# Stepwise changes to a nanobody against 7,8-dihydroneopterin aldolase

The target is 7,8-dihydroneopterin aldolase from Bacteroidales.

Target sequence: MDCSNVFRICLSGLRFNSRIGVYEQERKVGNEYVVDVTVSYDAALFKEEDLSTSVSYADIYEEIKMEMHRERRLLESVALSISQRISGRWSFVDEIIVRIVKTAPPINGIVGDCGIEYFWKKS

Starting nanobody, numbered sequentially along the chain: QVQLQESGGGLVQPGGSLRLSCAASGDISNLFIMGWYRQSPGKQRELVATINRNGVPSHVYSVKGRFTISRENAKNAWYLQMNSLKPEDTGVYYCHADDYDAKESWGQGTQVTVSS

Predicted structure:
């Protein structure tokens, strides 16, 4: 069993008002979303003198922001796109978790939040 | 400016296969995420599959296991292999590309019809 040390960069509780939803009114008005993203890579790749061997949380945030500001119908599409941007920018990343939650969903009878979680792992 | 050209659409029976191709030309140095969208009659355009600059594919659930996106760097092209086609897959398929600044380019679309 190989043991490896892993860096994980975590962005938690990111809030957006985004025009995402199946209903046209959702895309006109927007909903509040909470986004959590975890990006993992092998710590053995890190070289203290080489910035290209690490991942900045500010840069991850910019990739998330770009996708959250696009109008989409499905949260799954947003999560897949965020993952694609991250793995396309940092080739050494080997795991990505994207969680997107719609706060106070407009569904009769629901008290709480609804969302999706996308897990990607390099094969 | 990026120009995208699709090919490979057509009429096929249920259970059949088609392979769509997209060729990119113009200012292609900044292409980042390439993919395919589709639009069924009476519906909005929806994502089908993407492949990024590092060759990482992604497929929406409804086509996973049946469709495979791939790319050929030497030809600046990407492909959608569509197997086990269903009538629900009928629609206009558009190739799509984002550059690094999320500026989009679209093809003109190619019709895929799955009918007995």
């Amino acid at each position: 069993m190989d043991c490896s040390n892993v860096f994980r960069i975590c962005l938690s509780g990111l809030r957006f008002n985004s025009r995402i939803g199946v209903y046209e009114q959702e895309r006109k008005v927007g909903n509040e979303y909470v986004v959590d993203v975890t990006v993992s890579y092998d710590a053995a790749l890190f070289k203290e003198e080489d910035l290209s061997t690490s991942v900045s949380y500010a840069d991850i945030y910019e990739e998330i922001k770009m996708e959250m500001h696009r109008e989409r119908r499905l949260l799954e599409s947003v999560a897949l796109s965020i993952s694609q941007r991250i793995s396309g920018r940092w080739s050494f990343v080997d795991e990505i978790i994207v969680r997107i939650v719609k706060t106070a969903p407009p569904i009769n009878g629901i008290v709480g939040d609804c969302g999706i979680e996308y897990f990607w792992k390099k094969s | 400016q990026v120009q995208l050209q699709e090919s490979g659409g057509g009429l096929v029976q249920p259970g059949g296969s088609l392979r769509l191709s997209c060729a990119a030309s113009g200012d292609i140095s900044n292409l980042f995420i390439m993919g395919w969208y589709r639009q069924s009659p009476g519906k909005q355009r929806e994502l089908v599959a993407t492949i990024n600059r590092n060759g990482v594919p992604s497929h929406v659930y409804s086509v996973k296991g049946r469709f495979t996106i791939s790319r050929e760097n030497a030809k600046n092209a990407w492909y959608l292999q569509m197997n086990s086609l269903k009538p629900e897959d009928t629609g206009v398929y558009y190739c799509h590309a984002d550059d690094y600044d999320a500026k989009e380019s679209w093809g003109q679309g190619t019709q895929v019809t799955v009918s007995s």

Every structure and outcome below reflects how a prediction model sees the interface, and none comes from an experiment.

## Step 1: G55D

G55D, in the binder's CDR2 loop, is computed to be favorable. Neither the original glycine nor the new aspartate keeps a consistent contact with the target. The only gain is next door, where binder Val56 now rests against target Ser87.

The contacts do little to explain this result. Aspartate allows fewer backbone conformations than glycine, so it may steady the loop, but that is an inference. G55D is carried forward into the template, the best design so far, on which each new change is made.

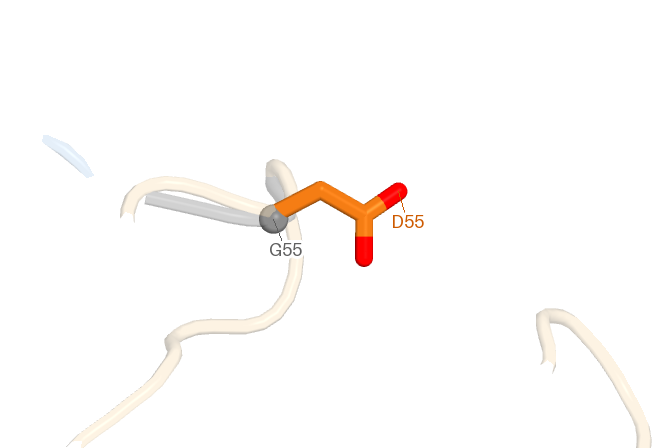
Close-up of G55D, with the old residue in gray and the new one in orange; target residues, blue in these views, are too distant to be drawn here. These views use one predicted model apiece and draw its polar contacts as dashes; a bond that most other predictions lack is treated as absent in the text.

## Step 2: F32Y

F32Y, in CDR1, is predicted to be harmless, with no advantage over the template. Binder Phe32 lies against Arg85, Gly88 and Arg89 on a target helix. Tyrosine stays on Arg85 and Gly88 and adds a hydrogen bond to the Arg85 backbone, but gives up Arg89. Elsewhere, binder Tyr37 loses a hydrogen bond to target Arg72, and binder Thr50 no longer leans on target Gln84.

Either aromatic ring seems able to cover the patch around target Gly88, where the lack of a side chain leaves room, and the new bond may simply offset the losses. The template keeps Phe32.

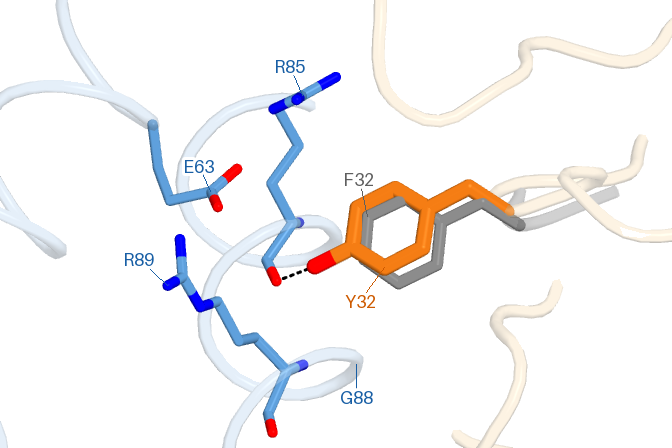
F32Y, shown with target Glu63, Arg85, Gly88 and Arg89.

## Step 3: S58F

The CDR2 change S58F is predicted to be helpful. Binder Ser58 sits against target Gln84, whereas phenylalanine reaches target Leu80. In CDR3, binder Tyr100 gains hydrogen bonds to target Glu63 and Arg89 and settles against the latter. Lost in exchange are the hydrogen bonds from binder Tyr37 to target Arg72 and from binder Thr50 to target Gln84, along with the contact of binder Gln44 with target Arg73.

A plausible reason for the gain is that the phenyl ring covers a hydrophobic leucine, which a small polar serine cannot do. The shifts elsewhere may also contribute. S58F joins G55D in the template.

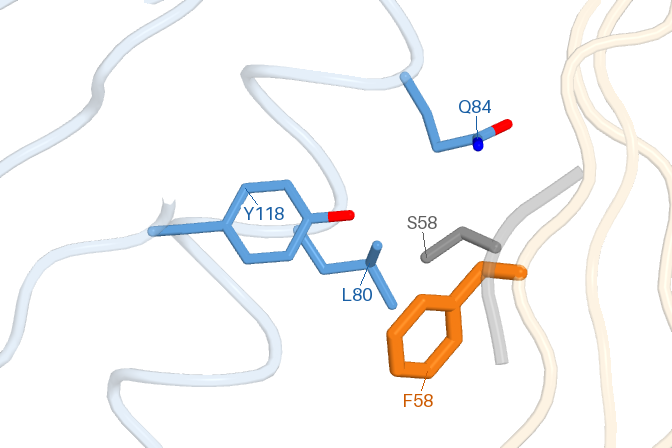
S58F, shown with target Leu80, Gln84 and Tyr118.

## Step 4: N52Q

N52Q, in CDR2, is computed to be strongly unfavorable. Binder Asn52 fits closely against the target helix, hydrogen bonding to the Gln84 backbone and to Ser87 while touching Gln84 and Gly88. Glutamine keeps the Ser87 bond and the packing against Gln84, but loses the backbone bond and the Gly88 contact.

The disturbance spreads to CDR1: binder Phe32 leaves target Gly88 and Arg89 and picks up Gln84, while binder Ile33 loses target Arg85. New hydrogen bonds from binder Thr50 to target Gln84 and from binder Tyr100 to the target Arg85 backbone do not compensate. Glutamine carries the same amide on a chain one methylene longer, which suggests that the exact placement of that amide matters. Asn52 stays.

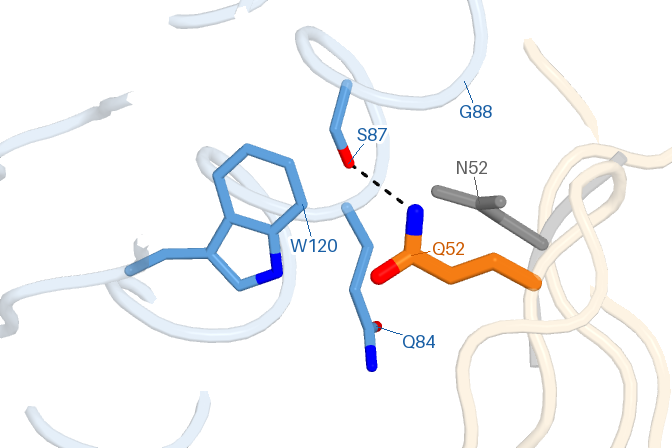
N52Q, shown with target Gln84, Ser87, Gly88 and Trp120.

## Step 5: Y100W

In CDR3, Y100W is computed to be neutral. The side chain of binder Tyr100 touches and hydrogen bonds to target Glu63 and Arg89, and its backbone bonds to target Arg85. Tryptophan preserves the backbone bond and still lies against Arg89, but loses the side-chain hydrogen bonds and the Glu63 contact.

The tyrosine's polar contacts apparently add little, perhaps because water can satisfy those charged partners about as well. The template is unchanged.

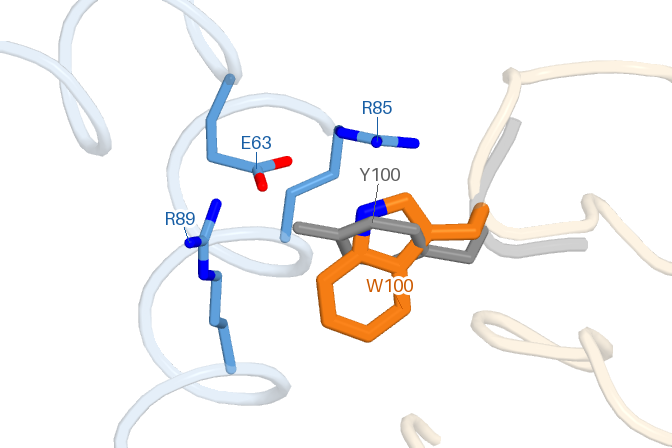
Y100W, shown with target Glu63, Arg85 and Arg89.

## Step 6: E104D

E104D, also in CDR3, is predicted to make no real difference. Binder Glu104 forms a salt bridge with Arg70 in a target loop, and the shorter aspartate still reaches it. Binder Tyr100 loses its hydrogen bonds to target Glu63 and Arg89 and its packing against Arg89, at no evident cost.

This charge pair seems to tolerate a difference in length, possibly because the long arginine side chain can adjust. Glu104 remains in the template.

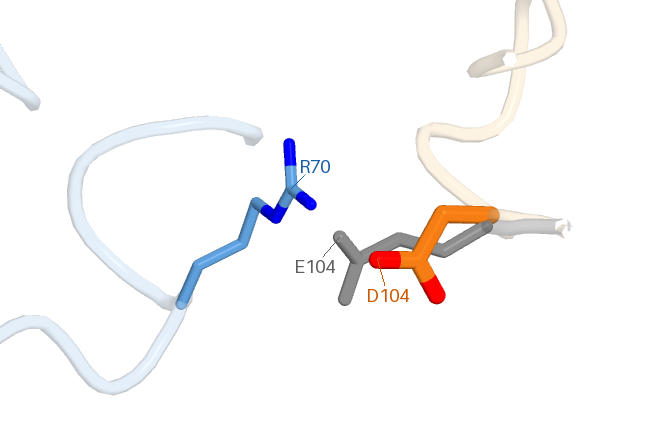
E104D, shown with target Arg70.

## Step 7: V56A

V56A, in CDR2, is predicted to be harmful. Binder Val56 hydrogen bonds through its backbone to target Gln84 and rests its side chain on Trp120, in a target strand. Alanine keeps the same partners, so the contacts alone do not explain the drop.

The likely difference is how much surface is covered: branched valine can bury more of the broad indole ring than alanine's methyl group can. The template retains Val56.

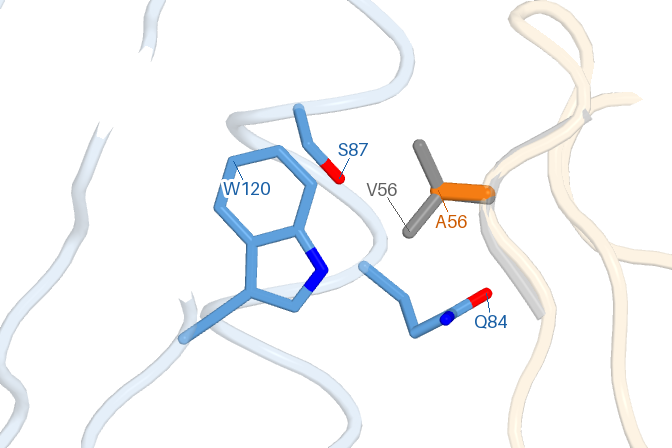
V56A, shown with target Gln84, Ser87 and Trp120.

## Step 8: P57H

The CDR2 change P57H is computed to be neither favorable nor unfavorable. Binder Pro57 only grazes target Gln84, and histidine does the same. Binder Val56 gains a contact with target Ser87, while binder Tyr100 loses its hydrogen bond to target Glu63 and its hold on Arg89.

With so little direct contact, position 57 appears to accept quite different side chains. The change is not carried forward.

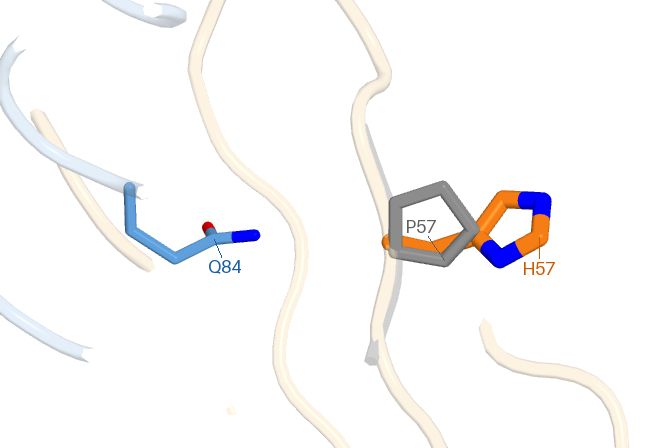
P57H, shown with target Gln84.

## Step 9: N52I

N52I is predicted to be very harmful. The model finds no reliable placement for this variant on the target, so there are no new contacts to describe.

Isoleucine is close to asparagine in size, but it is branched and nonpolar. Its side chain cannot supply the hydrogen bonds that binder Asn52 makes to target Ser87 and the Gln84 backbone. Read alongside N52Q, this suggests that the site needs both polarity and a particular shape. The template keeps Asn52.

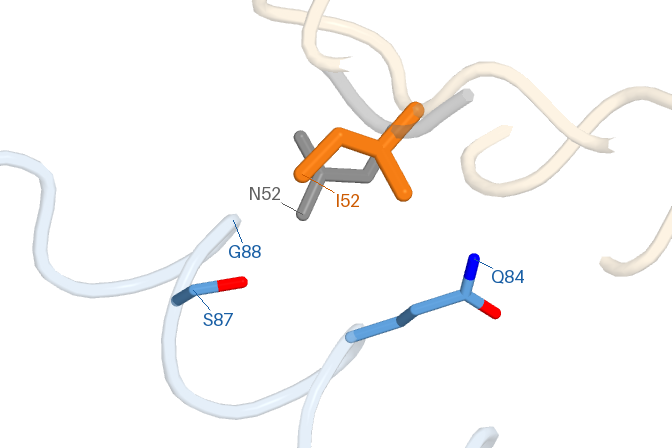
N52I, shown with target Gln84, Ser87 and Gly88.

## Step 10: Y100H

Y100H is predicted to be harmless, though no better than the template. Like binder Tyr100, histidine hydrogen bonds to target Glu63 and, through its backbone, to target Arg85. It no longer packs against Glu63 or engages target Arg89.

Tryptophan keeps Arg89 and histidine keeps Glu63, yet both match tyrosine, so neither partner looks essential to this position. Tyr100 stays.

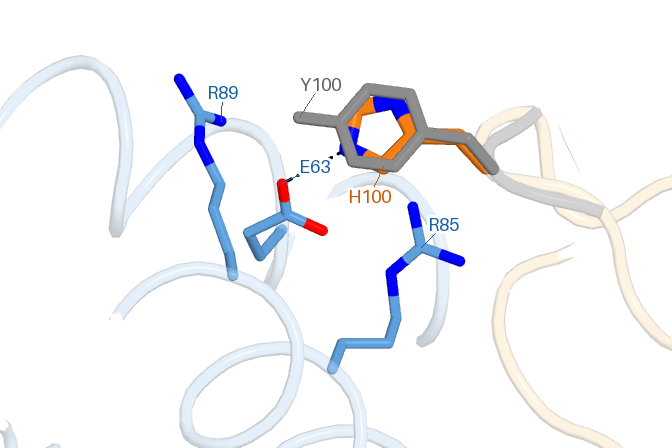
Y100H, shown with target Glu63, Arg85 and Arg89.

## Step 11: D98W

In CDR3, D98W is computed to be highly unfavorable. Binder Asp98 forms a salt bridge with target Arg70, although it also sits near the negative charge of target Glu67. Tryptophan merely lies against Arg70. That arginine also loses its contact with binder Ala102 and its salt bridge with binder Glu104.

The bulky, uncharged ring seems to break up the whole arrangement around target Arg70, outweighing any relief from repulsion by Glu67. This change cannot separate the cost of losing the charge from that of adding bulk. Asp98 is retained.

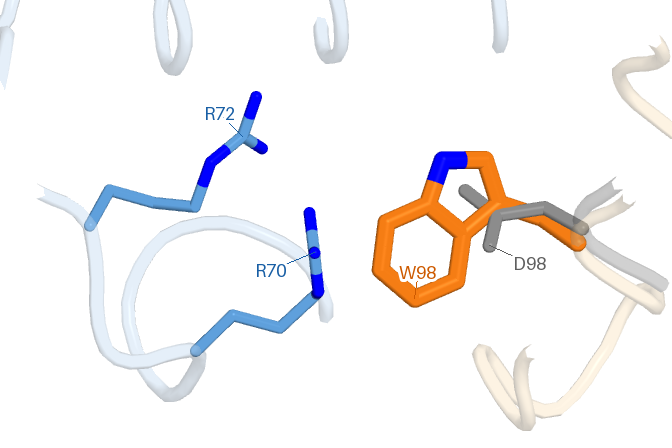
D98W, shown with target Arg70 and Arg72.

## Step 12: N52H

N52H is computed to be unfavorable by a wide margin. The predicted complex is too uncertain to show what replaces the bonds from binder Asn52 to target Gln84 and Ser87.

Histidine can donate and accept hydrogen bonds, so polarity alone is evidently not enough. Glutamine, isoleucine and histidine all fare much worse than asparagine, which points to a tight site suited to a short amide. The template is left as it is.

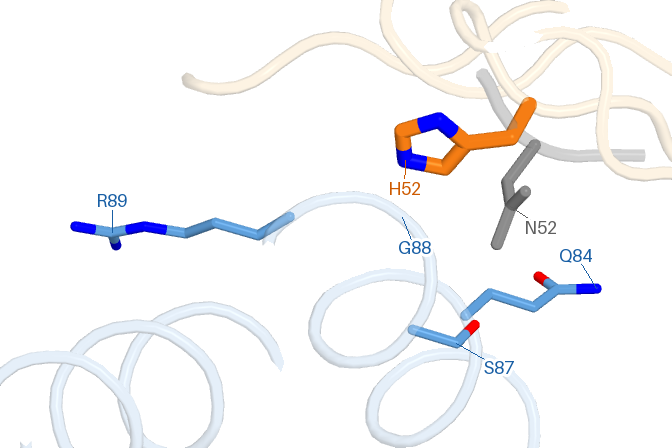
N52H, shown with target Gln84, Ser87, Gly88 and Arg89.

## Step 13: Y100R

Y100R is predicted to be neutral. Arginine keeps the bond from the binder backbone to target Arg85, but drops the tyrosine's interactions with target Glu63 and Arg89. It also places a positive charge near Arg89.

That possible repulsion brings no clear penalty, perhaps because a flexible side chain can stay well solvated. The template keeps Tyr100.

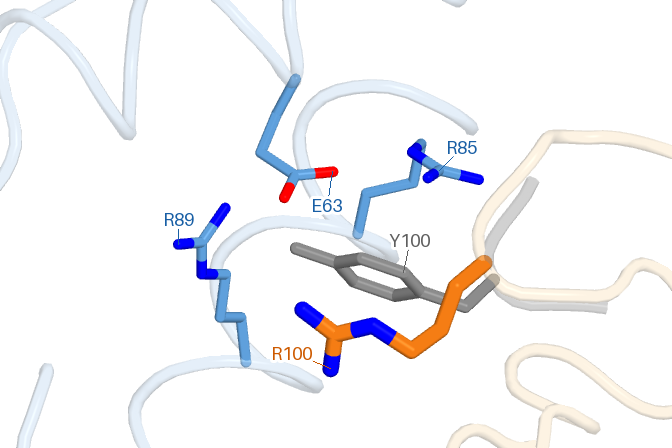
Y100R, shown with target Glu63, Arg85 and Arg89.

## Step 14: Y100K

Y100K is computed to leave the design about level with the template. Of the contacts made by binder Tyr100, lysine retains only the backbone hydrogen bond to target Arg85. Nearby, the backbone of binder Asp99 gains a bond to the same arginine, and binder Glu104 packs against target Arg70.

Every residue tried at position 100 preserves the backbone bond while the side-chain contacts vary, so the main chain probably matters more here. The change is not adopted.

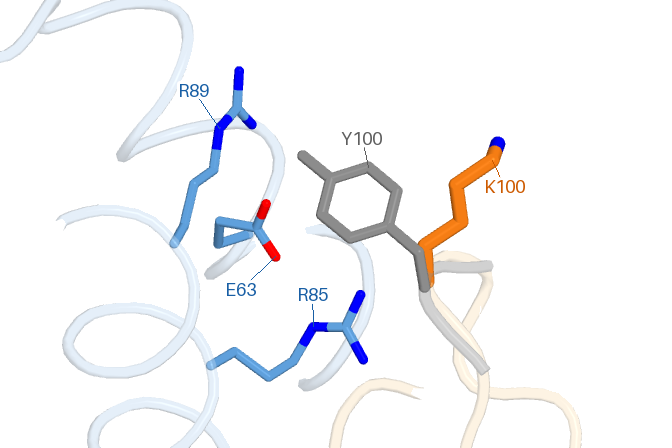
Y100K, shown with target Glu63, Arg85 and Arg89.

## Step 15: I51S

I51S, in CDR2, is predicted to be harmless but brings no benefit. Both isoleucine and serine make only glancing contact with target Gln84. Binder Asn52 gains a hydrogen bond to Gln84 and binder Val56 meets target Ser87, while binder Tyr100 loses its bond to target Glu63 and its contacts with Arg89.

The side chain at position 51 appears to contribute little to the interface directly. Ile51 stays in the template.

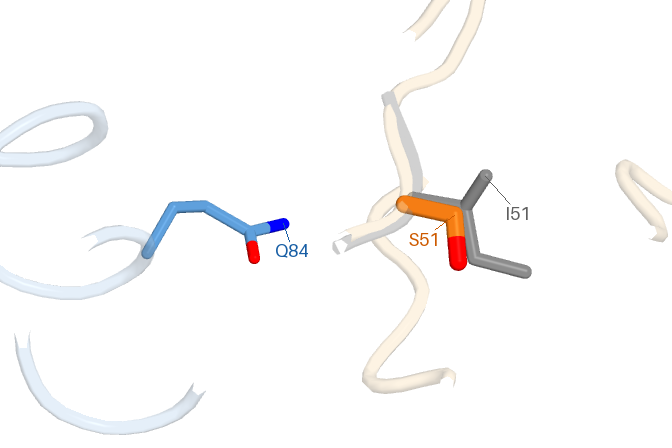
I51S, shown with target Gln84.

## Step 16: A102R

The CDR3 change A102R is computed to be favorable. Binder Ala102 touches target Met66 and Arg70. Arginine keeps those contacts, extends to target Arg85, and forms salt bridges with the target's helical Glu63 and Glu67.

Binder Asp98 gains a salt bridge with target Arg85 and is no longer close to Glu67. In CDR2, binder Arg53 now touches target Gly88 and hydrogen bonds to its backbone. On the other side of the balance, the new arginine lies near the positive charges of target Arg70 and Arg85, and binder Tyr100 loses its hydrogen bonds to target Glu63 and Arg89.

The likely explanation is that a long, positive side chain reaches acidic residues that alanine cannot, and that this outweighs the nearby like charges. A102R enters the template.

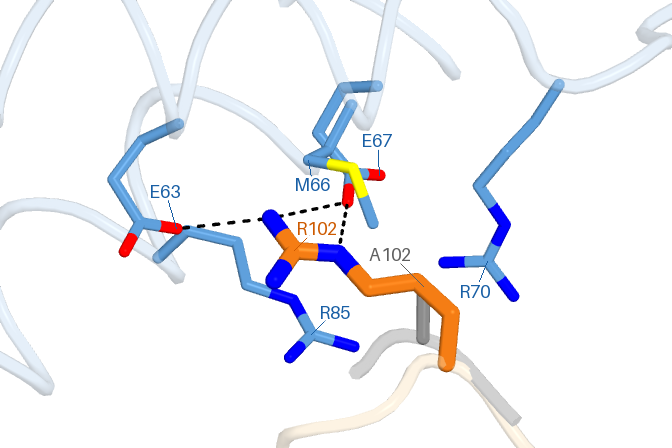
A102R, shown with target Glu63, Met66, Glu67, Arg70 and Arg85.

## The resulting design

The best design overall is G55D+S58F+A102R. It is computed to be far more favorable than the starting nanobody, and its interface is predicted with confidence.

Final sequence: QVQLQESGGGLVQPGGSLRLSCAASGDISNLFIMGWYRQSPGKQRELVATINRNDVPFHVYSVKGRFTISRENAKNAWYLQMNSLKPEDTGVYYCHADDYDRKESWGQGTQVTVSS

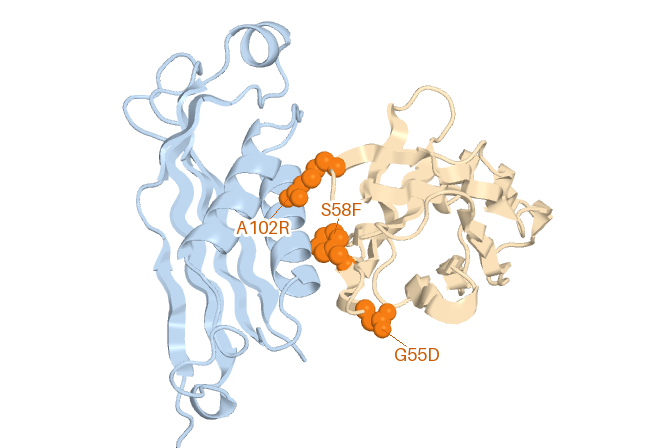
The whole final complex, with the target in pale blue, the binder in pale orange and the side chains changed by G55D+S58F+A102R as orange spheres.

## What this target wants from a binder

The predictions favor a close fit to the target helix that runs through Gln84 to Arg89. Binder Asn52 supplies a short amide there, and no tested substitute comes close. Binder Arg53 and Asn54 add hydrogen bonds to the helix backbone, while Phe32 and Ile33 cover its surface. Of these supporting positions only 32 is varied, and it accepts phenylalanine or tyrosine.

Beside that helix, the predictions favor hydrophobic side chains of sufficient size: binder Phe58 on target Leu80, and binder Val56 on target Trp120. Aspartate is preferred to glycine at binder position 55, apparently for an indirect reason.

In CDR3, they favor charges that complement the target's mixed surface. Binder Asp98 pairs with target Arg70 and Arg85, either acid at binder position 104 pairs with target Arg70, and binder Arg102 reaches target Glu63 and Glu67. Binder position 100 tolerates every replacement tried without improving, as do the peripheral CDR2 positions 51 and 57.

The changes to avoid in the binder, according to the predictions, are a longer, bulkier or nonpolar residue at 52, a smaller side chain at 56, and a large uncharged ring in place of the acid at 98.